The site on this target, a plasmid stabilization system protein from Planctomycetia, asks a binder to cover hydrophobic surface without stranding the charges set into it. Along its helices, the nonpolar L17, L36 and V37 lie among the acidic D18, D22 and D40 and the basic R33. The binder is an antibody Fv. All structures and shifts in binding described here come from computation, and none has been checked by experiment.

Target sequence: MAFAMSAELHPDAIAELDLSADWYAERSPTASRNFLVAVDVAIATIVSDPNRFAYIDDRHQSCAVRKFPFQVVFRQAAGRILVIAIAHAKRRPGYWMSR

Starting Fv: VH: QVQLVQSGAEVKKPGASVKVSCKASGYTSTGDLIHWVRQAPGQGLEWMGRILPHLGYTKYAPRLQDRVTMTRDTSTSTVYMELSSLRSEDTAVYYCARSDYYNDDADWVWGQGTTVTVSS VL: DVVMTQSPLSLPVTLGQPASISCKSSQSLLEDTGDNSLNWFQQRPGQSPRRLIYKASSRASGVPDRFSGSGSGTDFTLKISRVEAEDVGVYYCMQDYKFPHTFGQGTRLEIK

A model of the two together, with the target as the first chain:
Amino acid sequence: MAFAMSAELHPDAIAELDLSADWYAERSPTASRNFLVAVDVAIATIVSDPNRFAYIDDRHQSCAVRKFPFQVVFRQAAGRILVIAIAHAKRRPGYWMSR
Amino acid sequence: QVQLVQSGAEVKKPGASVKVSCKASGYTSTGDLIHWVRQAPGQGLEWMGRILPHLGYTKYAPRLQDRVTMTRDTSTSTVYMELSSLRSEDTAVYYCARSDYYNDDADWVWGQGTTVTVSS
Amino acid sequence: DVVMTQSPLSLPVTLGQPASISCKSSQSLLEDTGDNSLNWFQQRPGQSPRRLIYKASSRASGVPDRFSGSGSGTDFTLKISRVEAEDVGVYYCMQDYKFPHTFGQGTRLEIK
Repeated sequence: MAFAMSAELHPDAIAELDLSADWYAERSPTASRNFLVAVDVAIATIVSDPNRFAYIDDRHQSCAVRKFPFQVVFRQAAGRILVIAIAHAKRRPGYWMSR
Repeated sequence: QVQLVQSGAEVKKPGASVKVSCKASGYTSTGDLIHWVRQAPGQGLEWMGRILPHLGYTKYAPRLQDRVTMTRDTSTSTVYMELSSLRSEDTAVYYCARSDYYNDDADWVWGQGTTVTVSS
Repeated sequence: DVVMTQSPLSLPVTLGQPASISCKSSQSLLEDTGDNSLNWFQQRPGQSPRRLIYKASSRASGVPDRFSGSGSGTDFTLKISRVEAEDVGVYYCMQDYKFPHTFGQGTRLEIK
């Protein structure tokens, strides 16, 4: 039944994505679109081969968002990818741990 | 050839909700961005919001954000728009439209429209 | 919200003659890339809309070259060099520079 691993975004990750995309959009709609594309590509890469990414703690892994100062923080559970954070590089590591 | 096929016409009473579906068929991609646009009888077009179906990421027009919810089912290539607390002013044709956010020069593709009538 | 104002709202044209539609935005749509976030849509009677022009001046695929867009910042124009019977319908400009995206009121093009 499961044809491929799928991804779900934590509500707080969606909120982070929204705030960051809006921040870029106020300066350039093109930059905002490029940021969203880069996040989407990162998530697609995670879904296609999640085990290539190093663990950053007991159960979380991360993938860099190309050309933007962000990481996609994720974990694997029940054959699914849960995106925990779209984390800006300057945020304190692990700020998302309660998610 | 990508096609968007919407669910059928709906007649609703004020205060009810409506949920319109928009199913993509033919070639589709993860770069699809689905907009919802409505058109009241004899009126122009009003942008309601958009969803990135791959991410489930949504943006709503502020005037509607308290009443509209957009969702998707990636396994069936379907997006949904739900509008709650319906009023007679919500009588309109509701369109879904696909754009490609990876390539902004790609053509928009529109669904056939779904008529929603709200009457007491 | 960015207000998009079209003129004229009704445009009767003789077949084979040119047509021109104006769209003005309440604020600049010019991105730092040099592109303008301005689109033109056509809605034929009884049909769903279709995009004709994006980035103010680029024609969408399959759109005849008699359609052209121009303008920058706040002032934009859609031109049809020779109107054909199939061009009857309502034309809308739309900005996708700011949220929410907004349309002009529409311009009804009719054949005299």

Numbering is sequential along each chain. Binder residues are marked HC (heavy chain) or LC (light chain), and unmarked residues belong to the target.

## Design 1: HC Y57->R

In CDR-H2, HC Y57 lies against L17, D18 and L36 and hydrogen-bonds to D18. Arginine here is strongly disfavored by the calculation, so the starting Fv remains the working design. No reliable pose emerges. Arginine could in principle pair with D18, but it probably cannot replace the ring against the leucines.

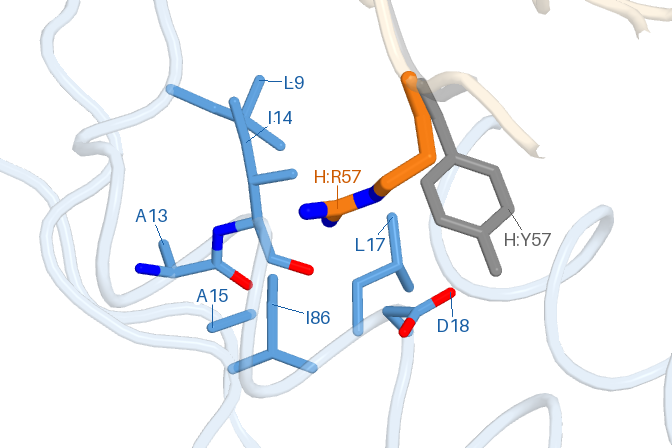
HC Y57->R overlaid on the earlier pose near L17 and D18, with the old side chain gray, the new one orange and target residues blue. Dashes in these pictures mark polar contacts in a single prediction; the text counts only contacts that most of the models share.

## Design 2: HC Y102->R

HC Y102, in CDR-H3, touches V37 and hydrogen-bonds to D40. Predicted affinity increases with arginine, and this becomes the working design. HC R102 forms a salt bridge to D40, while the one between HC D104 and R33 disappears. In this setting the new charge pair seems to be worth more than what is lost.

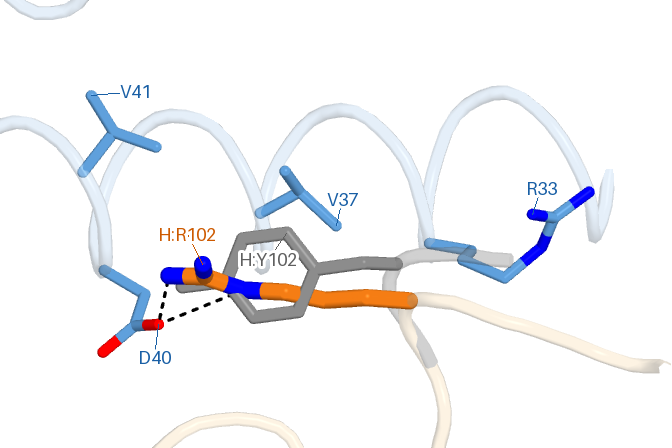
HC Y102->R with R33, V37, D40 and V41.

## Design 3: HC K59->N

HC K59 in CDR-H2 makes salt bridges to D18 and D22. The asparagine variant underperforms badly in silico and is dropped. The model cannot place it with confidence, plausibly because a short, neutral amide neither reaches nor compensates the neighboring carboxylates.

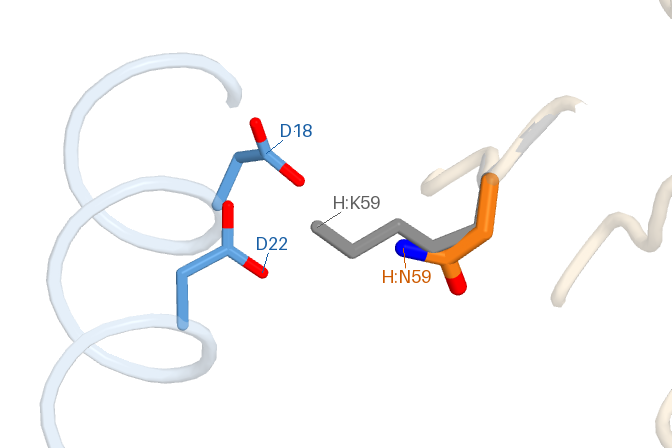
HC K59->N overlaid on the earlier pose beside D18 and D22.

## Design 4: HC H54->S

HC H54, also in CDR-H2, hydrogen-bonds to D40. Serine is favored by the calculation and carried forward. Its hydroxyl keeps the bond to D40. Elsewhere, HC D104 regains its salt bridge to R33, and LC E31 replaces LC D32 as the hydrogen-bond partner of S28. A smaller donor may let the whole Fv settle more comfortably.

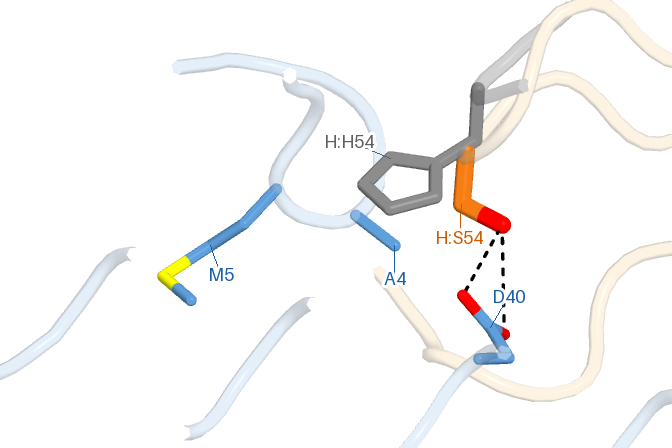
HC H54->S with A4, M5 and D40.

## Design 5: LC D32->W

LC D32 in CDR-L1 only grazes R27. With tryptophan, the Fv is far less likely to bind, by the model, and the working design stands. There is no trustworthy pose to inspect, but the indole may be too bulky here, or the negative charge near R27 may matter.

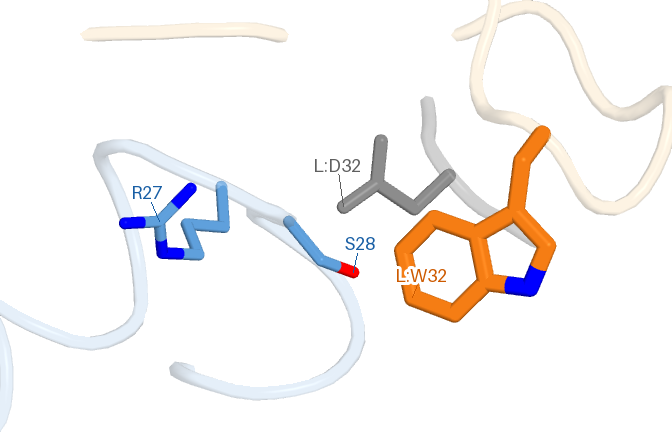
LC D32->W overlaid on the earlier pose near R27 and S28.

## Design 6: LC Y97->W

LC Y97 in CDR-L3 rests on P29. Predicted affinity is essentially unchanged by tryptophan, so tyrosine stays. The indole keeps the P29 contact and adds a hydrogen bond to the backbone of A25. Either ring apparently serves against the proline, and the added bond may only replace one to water.

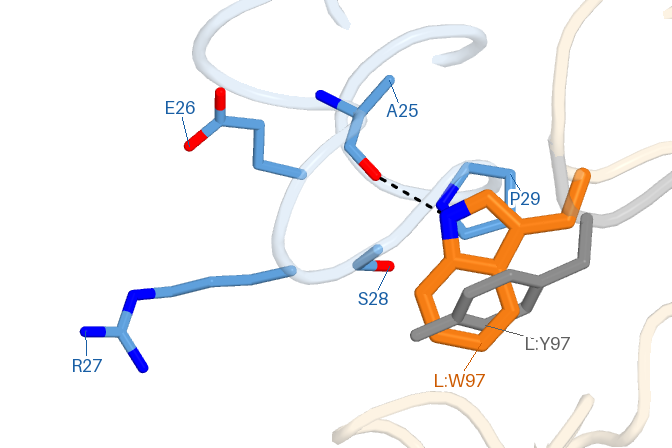
LC Y97->W beside the target stretch from A25 to P29.

## Design 7: HC R50->P

HC R50, at the start of CDR-H2, makes marginal contact with L36. Proline underperforms in silico and is not kept. It has no persistent contact with the target, and the hydrogen bond from LC E31 to S28 is lost. Proline may distort the strand that supports the loop, with effects that reach the light chain.

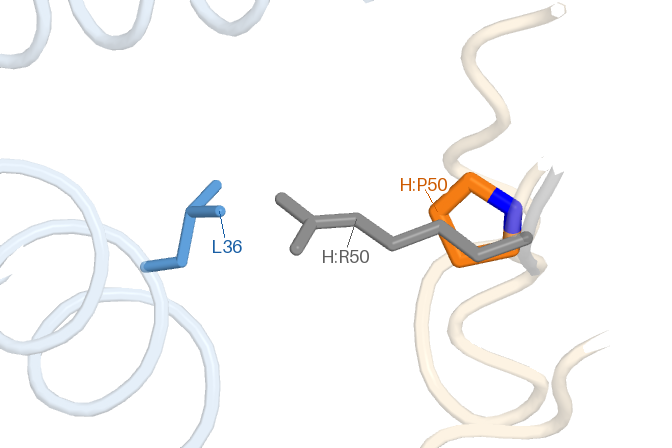
HC R50->P near L36.

## Design 8: HC P53->W

HC P53 in CDR-H2 sits against F3, near the target's N-terminus. Predicted affinity decreases sharply with tryptophan, and the mutation is discarded. The model finds no convincing arrangement for the complex. Exchanging a compact, rigid residue for a large one could both reshape the loop and crowd the interface.

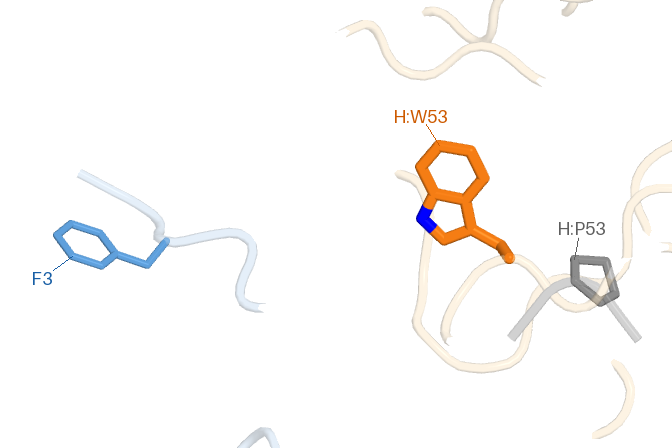
HC P53->W with F3.

## Design 9: HC Y101->L

HC Y101 in CDR-H3 contacts R33 and V37, with a backbone hydrogen bond to R33 and a further hydrogen bond to D40. The leucine variant outperforms the working design in silico and takes its place. HC L101 nestles against R33, L36 and V37 without those bonds, while HC A24, HC P53 and HC S77 lose touch with F3. The likely explanation is that this patch rewards a nonpolar fit more than polar bonding.

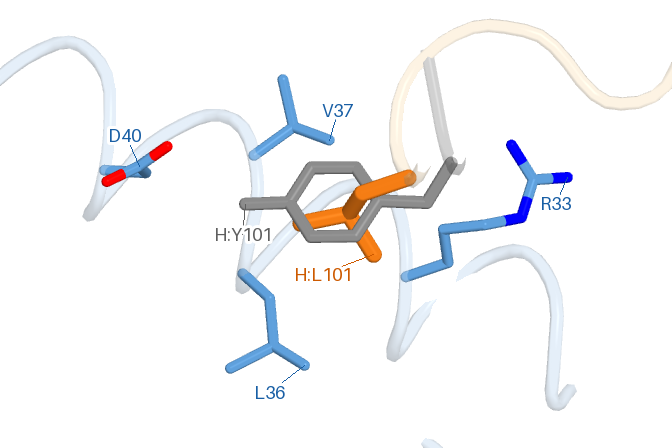
HC Y101->L among R33, L36, V37 and D40.

## Design 10: HC G31->V

HC G31 in CDR-H1 just brushes D40. The calculation is about neutral on valine, so glycine is retained. Valine leans on D40, and HC A24, HC I34 and HC P53 pick up F3, but the salt bridge from HC R102 to D40 is lost. The gains and the loss may simply cancel.

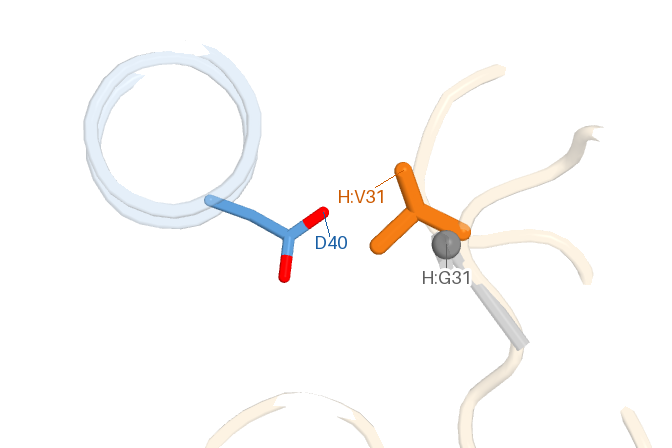
HC G31->V next to D40.

## Design 11: LC T33->K + LC D96->E

LC T33 in CDR-L1 contacts T30, and LC D96 in CDR-L3 skims P29. The double mutant performs about the same in silico and is not adopted. The lysine finds no lasting partner, the glutamate stays at the fringe of P29, and HC A24, HC P53 and HC S77 return to F3. The threonine's contact looks dispensable, though the paired mutations could mask each other.

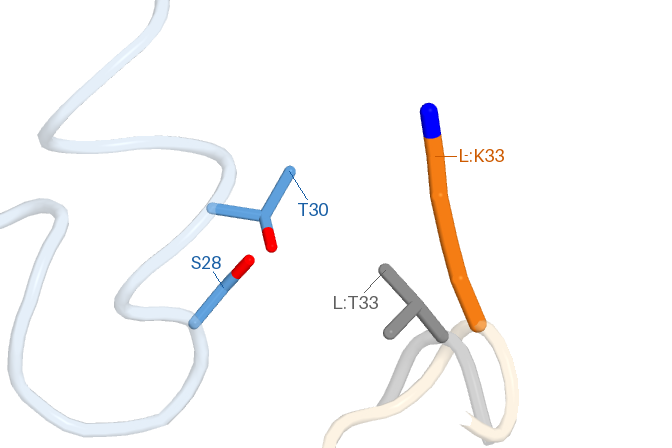
LC T33->K with S28 and T30.

## Design 12: HC K59->L

HC K59 still bridges D18 and D22 in the working design. Leucine is heavily disfavored by the calculation, and lysine stays. The leucine makes no stable target contact and the pose shifts: HC L55 meets L17, V39 and D40, HC Y57 loses its hydrogen bond to D18, and LC T33 leaves T30. Since polar and nonpolar neutral replacements both fare poorly, this position probably needs a positive charge on a long side chain.

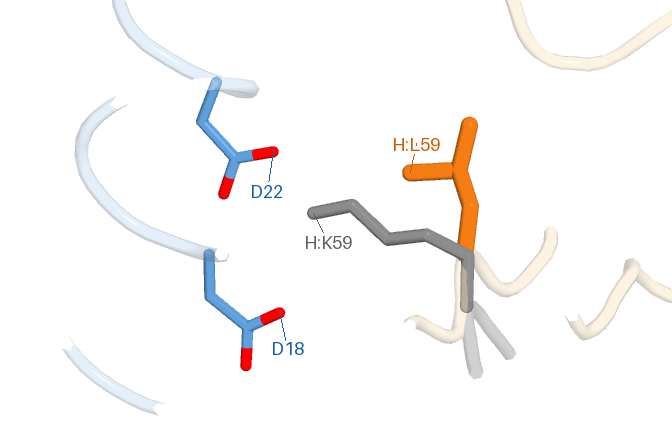
HC K59->L with D18 and D22.

## Design 13: HC Y57->V

The ring of HC Y57 covers L17, D18 and L36, with a hydrogen bond to D18. Valine makes the Fv much less likely to bind, by the model, and is set aside. It reaches only L17, and HC K59 loses its salt bridge to D18. New contacts of HC A24 and HC P53 with F3, and of HC L55 with D40, do not compensate. Taken with the arginine variant, this suggests that tyrosine's combination of broad ring and hydroxyl is what fits.

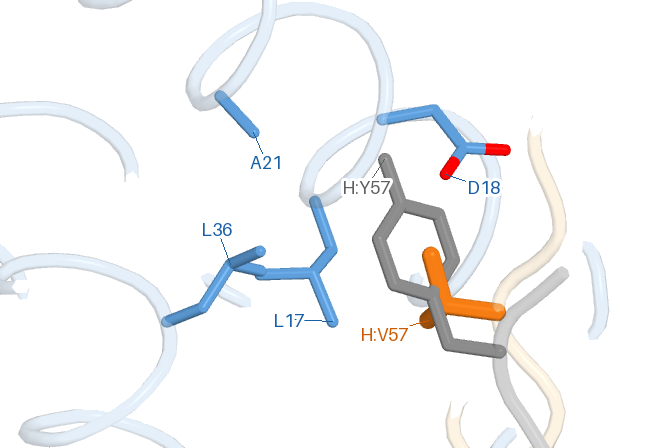
HC Y57->V with L17, D18, A21 and L36.

## Design 14: HC R102->Y + HC D104->P

In CDR-H3, HC R102 touches V37 and pairs with D40, while HC D104 pairs with R33. Predicted affinity increases, and both mutations enter the working design. The restored tyrosine spreads over V37, D40 and V41 and hydrogen-bonds to D40, and the proline lies against R33.

Arginine outperforms tyrosine in design 2, so the preference seems to depend on the surroundings. Proline may stiffen the loop in a shape that suits the ring, but HC S54 and HC L101 are also now present, and neither mutation can be credited alone.

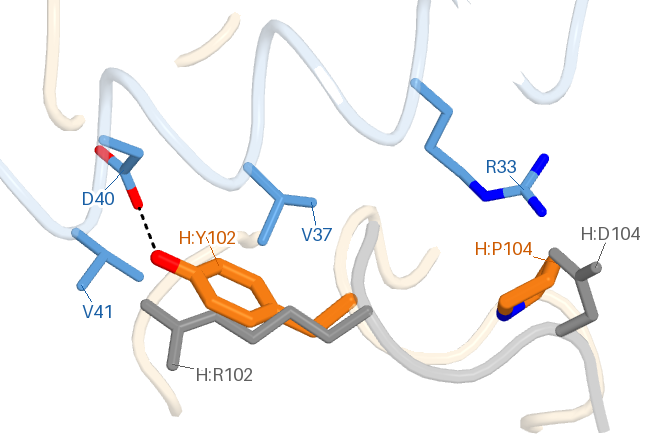
HC R102->Y + HC D104->P with R33, V37, D40 and V41.

## Design 15: HC L101->V + LC E31->L

HC L101 contacts R33, L36 and V37. LC E31 in CDR-L1 lies against P29 and hydrogen-bonds to the backbone and side chain of T30. The pair underperforms by a wide margin in silico and is not carried forward. Valine retains only V37, the new leucine retains only P29, and LC T33 loses T30. Shorter reach in CDR-H3 and missing hydrogen bonds in CDR-L1 could each be responsible, and this design does not separate them.

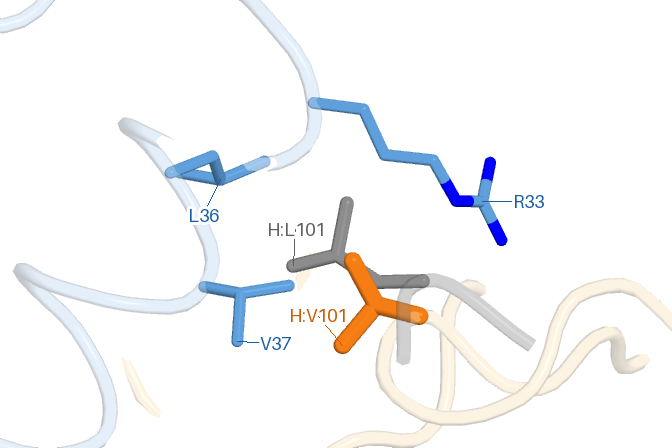
HC L101->V with R33, L36 and V37.

## The best design of the series

Design 14 ranks highest, with predicted affinity far above that of the starting Fv and a confidently modelled interface. Its net mutations are HC H54->S + HC Y101->L + HC D104->P.

Final Fv: VH: QVQLVQSGAEVKKPGASVKVSCKASGYTSTGDLIHWVRQAPGQGLEWMGRILPSLGYTKYAPRLQDRVTMTRDTSTSTVYMELSSLRSEDTAVYYCARSDLYNPDADWVWGQGTTVTVSS VL: DVVMTQSPLSLPVTLGQPASISCKSSQSLLEDTGDNSLNWFQQRPGQSPRRLIYKASSRASGVPDRFSGSGSGTDFTLKISRVEAEDVGVYYCMQDYKFPHTFGQGTRLEIK

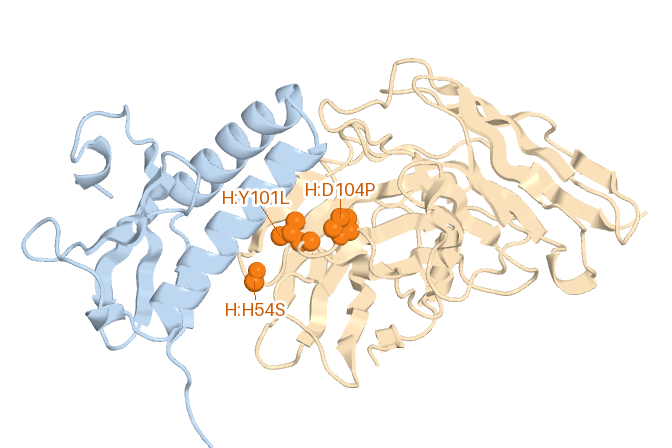
The final complex, with the target pale blue, the binder pale orange and side chains that differ from the start as orange spheres.

## What this target wants

The clearest predicted preferences are in CDR-H2: tyrosine at HC 57 to cover L17 and L36 while bonding to D18, and lysine at HC 59 to pair with D18 and D22. At HC 54, a small hydrogen-bond donor is favored facing D40.

In CDR-H3, the predictions favor close packing along the helix from R33 to V41, with leucine at HC 101 and the combination of tyrosine at HC 102 and proline at HC 104. Both residues favored at HC 102 give D40 a polar partner. On the light chain, either tyrosine or tryptophan at LC 97 suits P29, and glutamate at LC 31 is probably worth keeping for T30, although it is never varied alone.

The calculation argues against neutralizing HC K59, giving up the ring of HC Y57, placing proline at HC 50, or putting tryptophan at HC 53 or LC 32. Extra contacts with F3 or A25 bring no evident predicted gain. What the predictions favor is snug coverage of the nonpolar helical surface, with a partner kept for each of D18, D22 and D40.